# A nanobody against a thioredoxin-like protein from Eubacteriales

The target was a thioredoxin-like fold domain-containing protein from Eubacteriales, possibly one domain of a longer chain. The binder was a nanobody, numbered here sequentially along its chain and not by an antibody scheme.

Target sequence: MEIKLLGAKGCKVCQGLEQTLFDVLAELGVAAAVDKIDGVDDMVRYDVFALPGLVVNGQVKVSGRVPSKHEIAIWIKDASNAVG

Starting nanobody: EVQLVESGGGLVQAGGFLRLSCELRGSTFSDYTMAWFRQAPGKEREFVAGMGIMALYAEFVKGRFTISRDNAKSTVYLQMSSLKPEDTAIYFCARRPASGYYRSGGSGTYWGRGTQVTVSS

Structure prediction before any mutation:
Amino acid sequence: MEIKLLGAKGCKVCQGLEQTLFDVLAELGVAAAVDKIDGVDDMVRYDVFALPGLVVNGQVKVSGRVPSKHEIAIWIKDASNAVG
Amino acid sequence: EVQLVESGGGLVQAGGFLRLSCELRGSTFSDYTMAWFRQAPGKEREFVAGMGIMALYAEFVKGRFTISRDNAKSTVYLQMSSLKPEDTAIYFCARRPASGYYRSGGSGTYWGRGTQVTVSS
């Protein structure tokens, strides 16, 4: 499972998303390669046009809002099943 | 049905100003992001600016453009200043869900028809 966290330096809401993501991964016991992306050209290549962004296995889950912990858990569980 | 209507383009001298507008029609103005792209002749469409919780700008903008939105009017703006001949392009407004499944690569994006911006030296 590959996860991209898209944010910027000094983005506190992006930092909160990062913490929540790691909490969910730990609680679900899911191993994932998590990359933090802060370059605009890279963000556009991942099809993320607004911050914060979360991409799971190449699918953009959010762009421009902060997801809830529950939403993240659903996406991680779904990604585990789809790879399956 | 969803429509994106751009306006505000035109001919301007280098160093000049334009304000582009993009009105969203036929949908509620909630839980989505708006963005501006541009396409010069013979080039690929490229990202200019996007608006969600935070604004995101392409590196070539370098503080010259500002994206903003007016939710009461379901409109996003691109304030352009210090315009250069290199900024000459058709400018497109784009809309995406802020959340939900969509594939990387632009699936689920709605595009406007574009507005021409021409910057003369």

The site on the target centered on a hydrophobic loop, F49 to P52, bordered by helix residues V13, V40, M43 and V44. Acidic D41 and D47 lay nearby, along with a strand from V60 to S63 that led into G64 and R65. The starting nanobody met the loop with CDR1, CDR2 and its framework residues F37 and F47, and made backbone hydrogen bonds to the strand with CDR3.

All structures and all gains or losses in binding came from computation, and none was checked by experiment. Each variant was built on and compared with the baseline, the best design up to that point.

## CDR3 and CDR1

The first variant was S99→F/Y102→F, in CDR3. S99 had packed against target V62 and hydrogen-bonded to target R65, while Y102 only brushed the strand and target D47. The pair was predicted to bind more weakly and was dropped. No reliable pose emerged. Losing the serine hydroxyl may have mattered, but the two substitutions could not be separated.

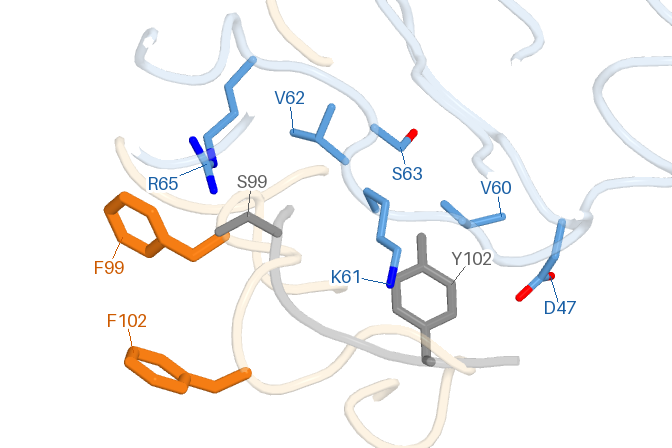
S99→F/Y102→F near target D47, V62, S63 and R65, with old side chains in gray, new ones in orange and target residues in blue. In every panel, a dashed line is a polar contact in that particular model; the text follows the consensus of the predictions, so the two can differ.

In CDR1, T33→V replaced a threonine that rested on target A50. This variant was a better predicted binder and became the baseline. V33 kept that contact and also reached target F49. Valine has threonine's shape with a methyl in place of the hydroxyl, which probably suited these nonpolar neighbors.

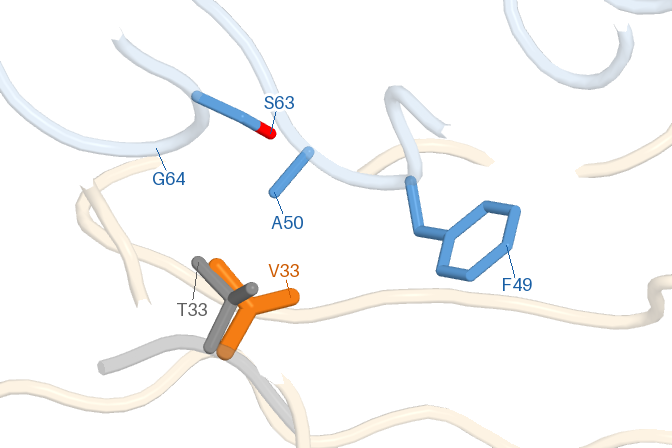
T33→V beside target F49 and A50.

## CDR2 and the hydrophobic loop

G50→K put a long, charged side chain where the binder's glycine had grazed target F49 and A50. It was computed to be strongly unfavorable, and the glycine stayed. The complex could not be modelled with confidence, plausibly because a side chain had little room so close to the loop.

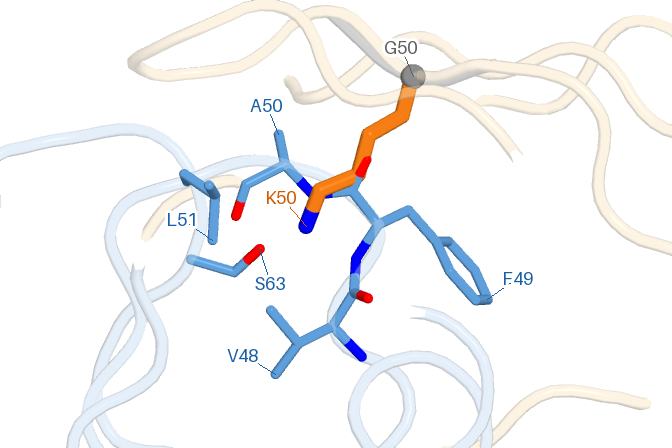
G50→K, laid onto the earlier design's pose, near target F49, A50 and L51.

L56→Y/Y57→R changed a leucine nestled among target M43, F49, A50 and L51, and a tyrosine at the fringe of target V40. The variant was predicted to bind much more weakly and was discarded. It had no dependable pose. An aromatic ring may have been too large for the leucine's space, although the arginine could also have contributed.

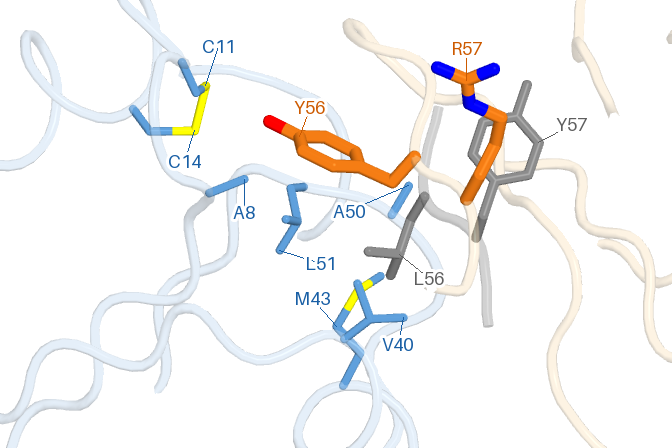
L56→Y/Y57→R with target V40, M43, A50 and L51.

M51→W/G52→Q enlarged two binder residues with only glancing contacts, M51 to target F49 and A50, and G52 to target A50 and G64. The result was a poorer predicted binder, which was not kept. Its placement was uncertain, so crowding of the interface or distortion of CDR2 could only be suspected.

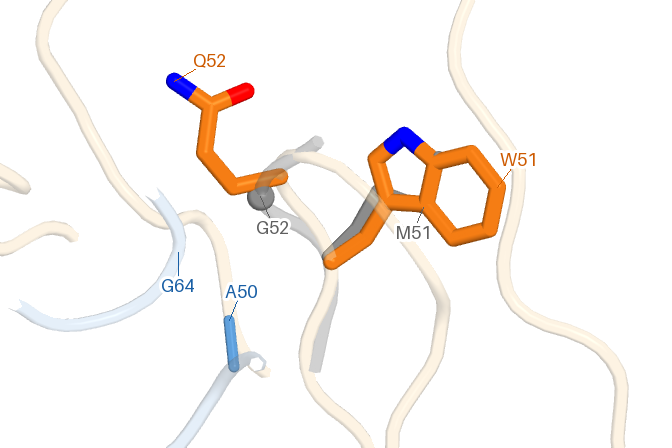
M51→W/G52→Q near target A50 and G64.

L56→A shortened the leucine that lay against target M43, F49, A50 and L51. Predicted binding was essentially unchanged, and the baseline kept L56. Alanine still touched target M43 and L51. Elsewhere, binder M54 gained packing on target L51 and binder Y101 on target V60, while binder G100 lost its backbone bond to target K61. The new contacts may have offset the losses.

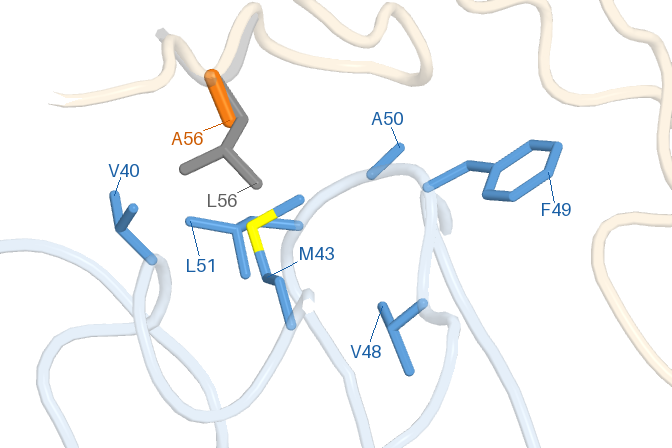
L56→A among target M43, F49, A50 and L51.

In I53→L/Y57→I, the original isoleucine had packed on target P52, G64 and R65 and made a backbone hydrogen bond to G64; the tyrosine had skimmed target V40. The pair was computed to be about neutral and was not adopted. L53 retained the target P52 contact and the backbone bond, and I57 remained peripheral. Closer contact between binder M54 and target L51 perhaps made up for the lost packing.

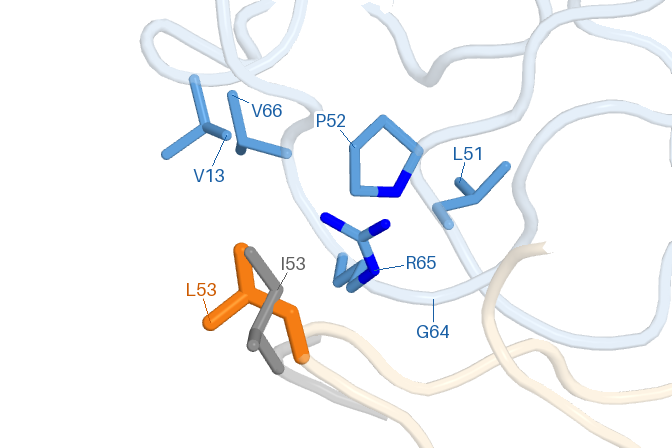
I53→L, one substitution of the pair, near target P52, G64 and R65.

L56→W/Y102→R altered the leucine on the hydrophobic loop and a CDR3 tyrosine that lightly touched target V60. This was a far poorer predicted binder and was set aside. No convincing pose was found. Together with the tyrosine and alanine variants at position 56, it suggested limited room there, though neither aromatic residue was tested alone.

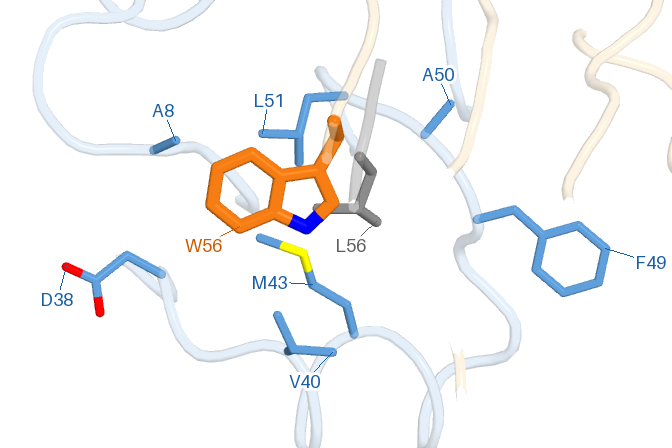
L56→W, one substitution of the pair, with target M43, F49, A50 and L51.

## The edges of the site

A58→K/A98→T replaced two alanines. A58 had been marginally in contact with target V40, while A98 had packed on target R65 and made a backbone bond to target S63. The variant was predicted to bind more tightly, and both substitutions were carried forward. K58 formed a salt bridge with target D41, and T98 added a hydrogen bond to target R65 while preserving the alanine's contacts. Either new polar interaction could have supplied the gain.

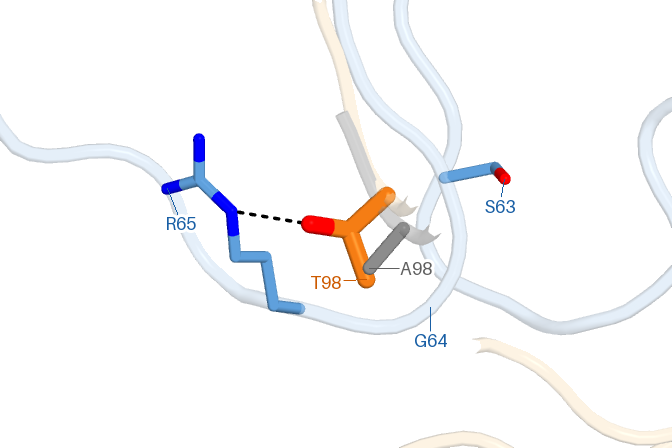
A98→T, one substitution of the pair, beside target S63, G64 and R65.

Next came M54→L/G100→Y. The methionine had leaned on target C11 and V13, and the glycine had only slight contact with target K61. The combination was computed to be strongly favorable and became the baseline. L54 packed on target V13 and L51. Y100 lay across target V60, K61 and S63 and hydrogen-bonded to the backbones of target D47 and K61. Binder R96 also gained a salt bridge to target D47, although binder V33 and A35 lost their packing on target F49. The ring plausibly covered surface that glycine had left bare, but this comparison could not apportion the credit.

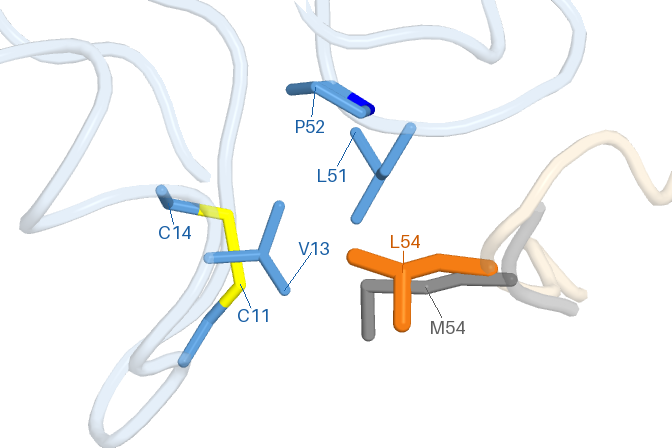
M54→L, one substitution of the pair, near target C11, V13 and L51.

## Around target A50 and L51

L54→I/A55→V introduced β-branched side chains in place of a leucine on target V13 and L51 and an alanine just within reach of target L51. The variant was predicted to bind more weakly and was not retained. I54 traded target V13 for C11 and gained a backbone bond to target L51, while V55 made no consistent contact. Binder I53 left target P52, and binder R96 lost its bond to the target D47 backbone. Branching near the backbone may have shifted the fit.

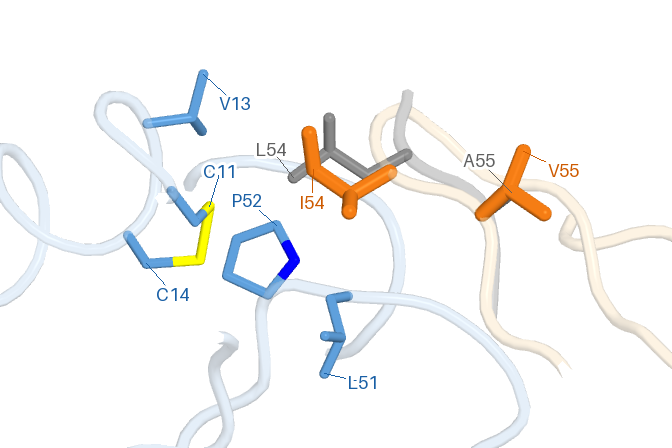
L54→I/A55→V near target C11, V13, L51 and P52.

G50→N/A55→H put larger, polar residues at two binder positions that had grazed the target loop, G50 at F49 and A50, and A55 at L51. Predicted binding was much weaker, so the baseline stood. The pose was unreliable, as it had been with lysine at position 50. This was consistent with a need for glycine, though the histidine might have shared responsibility.

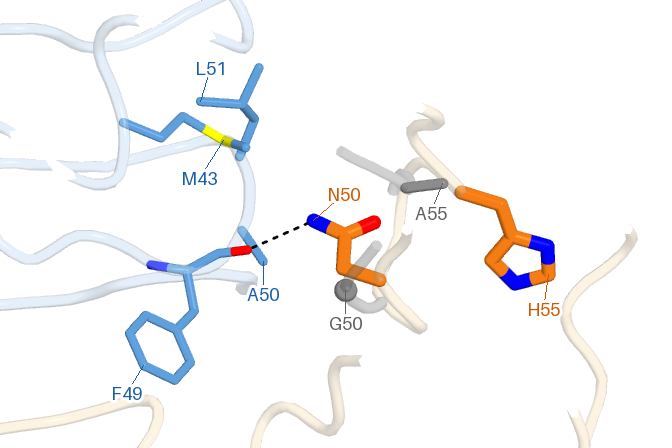
G50→N/A55→H with target F49, A50 and L51.

I53→F/L56→P changed the isoleucine against target P52, G64 and R65 and the leucine that now spanned target V40, M43 and F49 to L51. The pair was computed to be highly unfavorable and was dropped. No trustworthy pose was available to explain why. Phenylalanine adds bulk and proline restricts the backbone, and either could have disturbed CDR2.

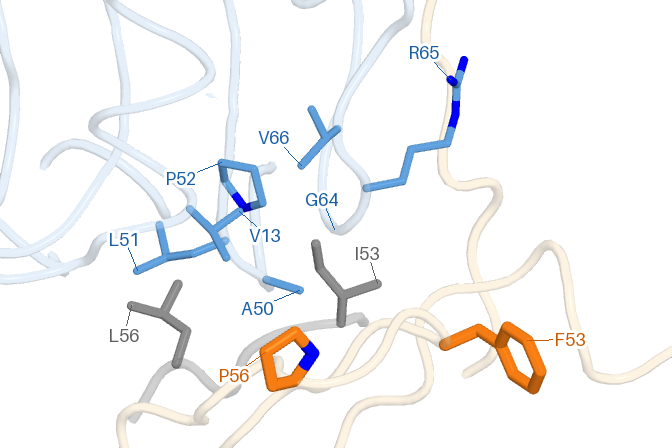
I53→F/L56→P, laid onto the earlier design's pose, near target A50, L51, P52 and R65.

V33→A trimmed the CDR1 valine that sat on target A50. It gave a poorer predicted binder, and valine was kept. Alanine scarcely reached target A50, and binder T98 lost its hydrogen bond to target R65. Taken with the threonine comparison, this suggested that both valine's size and its nonpolar character mattered.

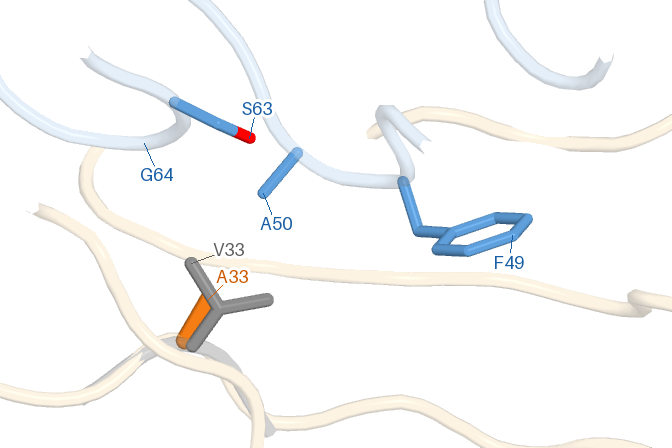
V33→A beside target F49 and A50.

## The target strand and its charged neighbors

K58→N/T98→W replaced the lysine paired with target D41 and packed on target V40, and the threonine bonded to target S63 and R65. The variant was predicted to bind far more weakly and was discarded. N58 made no salt bridge and hardly touched target V40. W98 kept the backbone bond to target S63 and packed on G64 and R65, but did not hydrogen-bond to the arginine. The added packing apparently could not replace the lost polar contacts.

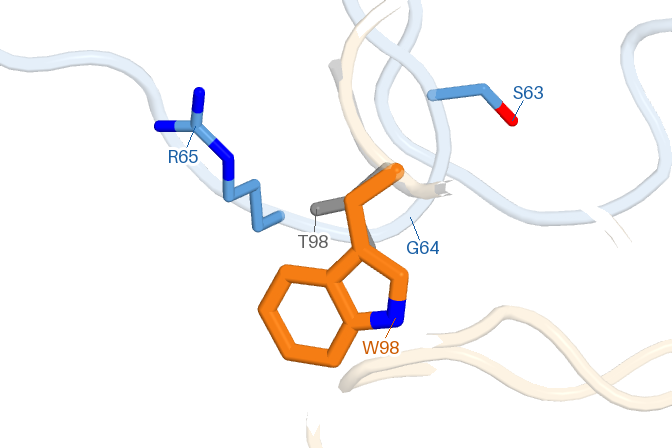
T98→W, one substitution of the pair, against target S63, G64 and R65.

Y100→Q exchanged the ring that covered target V60, K61 and S63 and bonded to the target D47 backbone. This was computed to be unfavorable, and Y100 remained. Glutamine only brushed target V60 and K61, with neither of the tyrosine's hydrogen bonds. As a single substitution, it supported a contribution from the tyrosine itself.

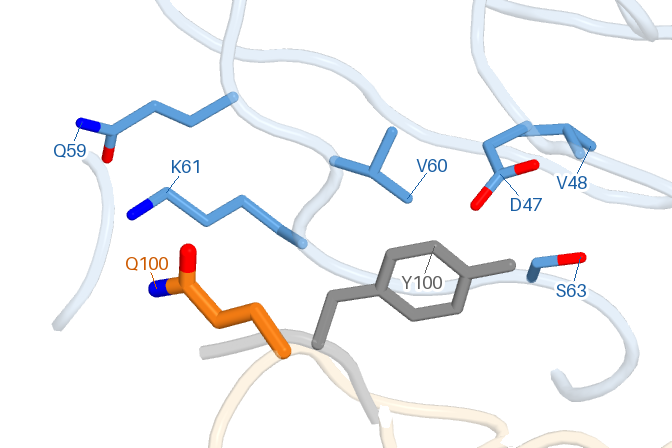
Y100→Q near target D47, V60, K61 and S63.

E59→S/Y100→E changed that same tyrosine and a binder glutamate on the margin of target V40. The outcome was a poorer predicted binder, which was not carried forward. S59 stayed peripheral, E100 made only faint contact with target K61, and binder R96 lost its salt bridge to target D47. As with glutamine, a flexible polar side chain seemed unable to substitute for the ring.

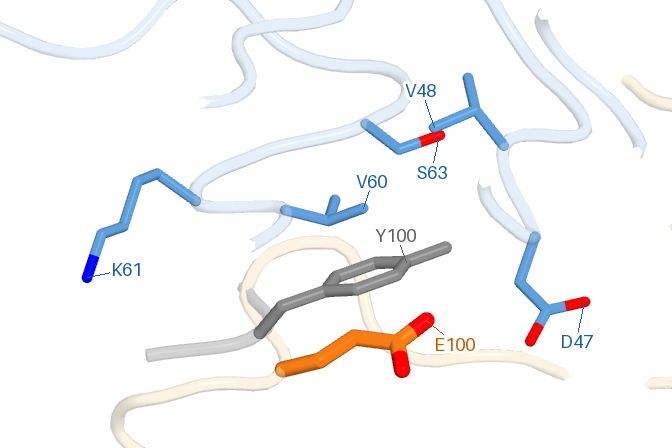
Y100→E, one substitution of the pair, near target D47, V60, K61 and S63.

T98→D placed a negative charge where threonine had packed on and hydrogen-bonded to target R65, with its backbone bonded to target S63. It was predicted to bind much more weakly, so threonine was retained. D98 did form a salt bridge with target R65. However, binder R96 lost its bridge to target D47, and binder L54 and K58 lost their packing on target V13 and V40, respectively. Those losses, and the cost of stripping water from a carboxylate, may have outweighed the new charge pair.

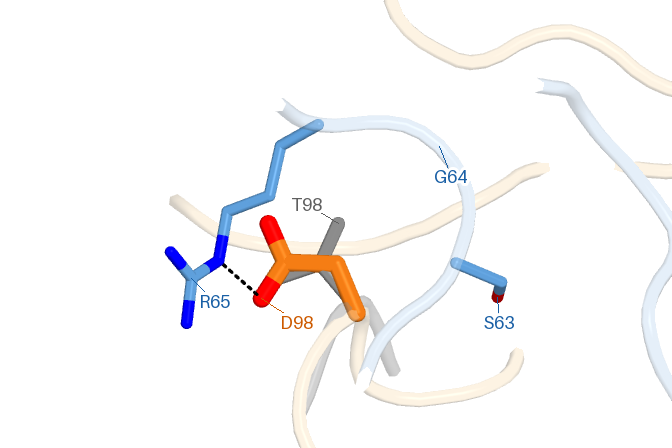
T98→D beside target S63, G64 and R65.

## CDR2 beside target G64

I53→V shortened the isoleucine that packed on target P52 and R65 and made a backbone bond to target G64. The substitution was computed to make little difference, and I53 stayed. Valine packed on target G64 instead and preserved the bond. Leucine had preserved it too, suggesting that this backbone contact mattered more than the exact aliphatic shape.

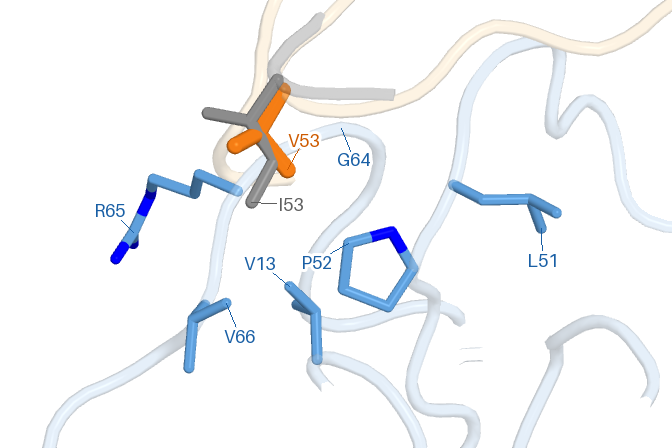
I53→V near target P52, G64 and R65.

## The whole interface

The best design carried T33→V/M54→L/A58→K/A98→T/G100→Y. It was predicted to bind much more tightly than the starting nanobody, and its interface was modelled with confidence.

Final nanobody: EVQLVESGGGLVQAGGFLRLSCELRGSTFSDYVMAWFRQAPGKEREFVAGMGILALYKEFVKGRFTISRDNAKSTVYLQMSSLKPEDTAIYFCARRPTSYYYRSGGSGTYWGRGTQVTVSS

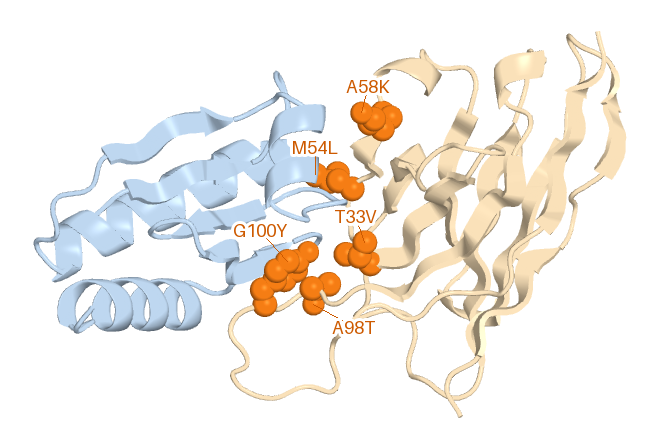
The final complex, with the target in pale blue, the binder in pale orange and side chains that differ from the start as orange spheres.

The predictions favored a close nonpolar fit over the target's F49 to P52 loop, made by binder V33, F37, F47, I53, L54 and L56. Position 33 did best with valine, while 53 tolerated leucine or valine and 56 tolerated alanine. Around this core, the favored design paired binder K58 with target D41 and binder R96 with target D47. It held target R65 with the small hydroxyl side chains of binder T98 and S99, and laid binder Y100 along the target strand, with backbone bonds to target K61, S63 and G64.

The predictions most clearly disfavored lysine at binder position 50, aspartate at 98, alanine at 33 and a flexible polar residue at 100. They also argued against enlarging binder positions 51, 52 and 55, or placing an aromatic residue at 53, 56, 98 or 99 or proline at 56, although that evidence came only from paired substitutions.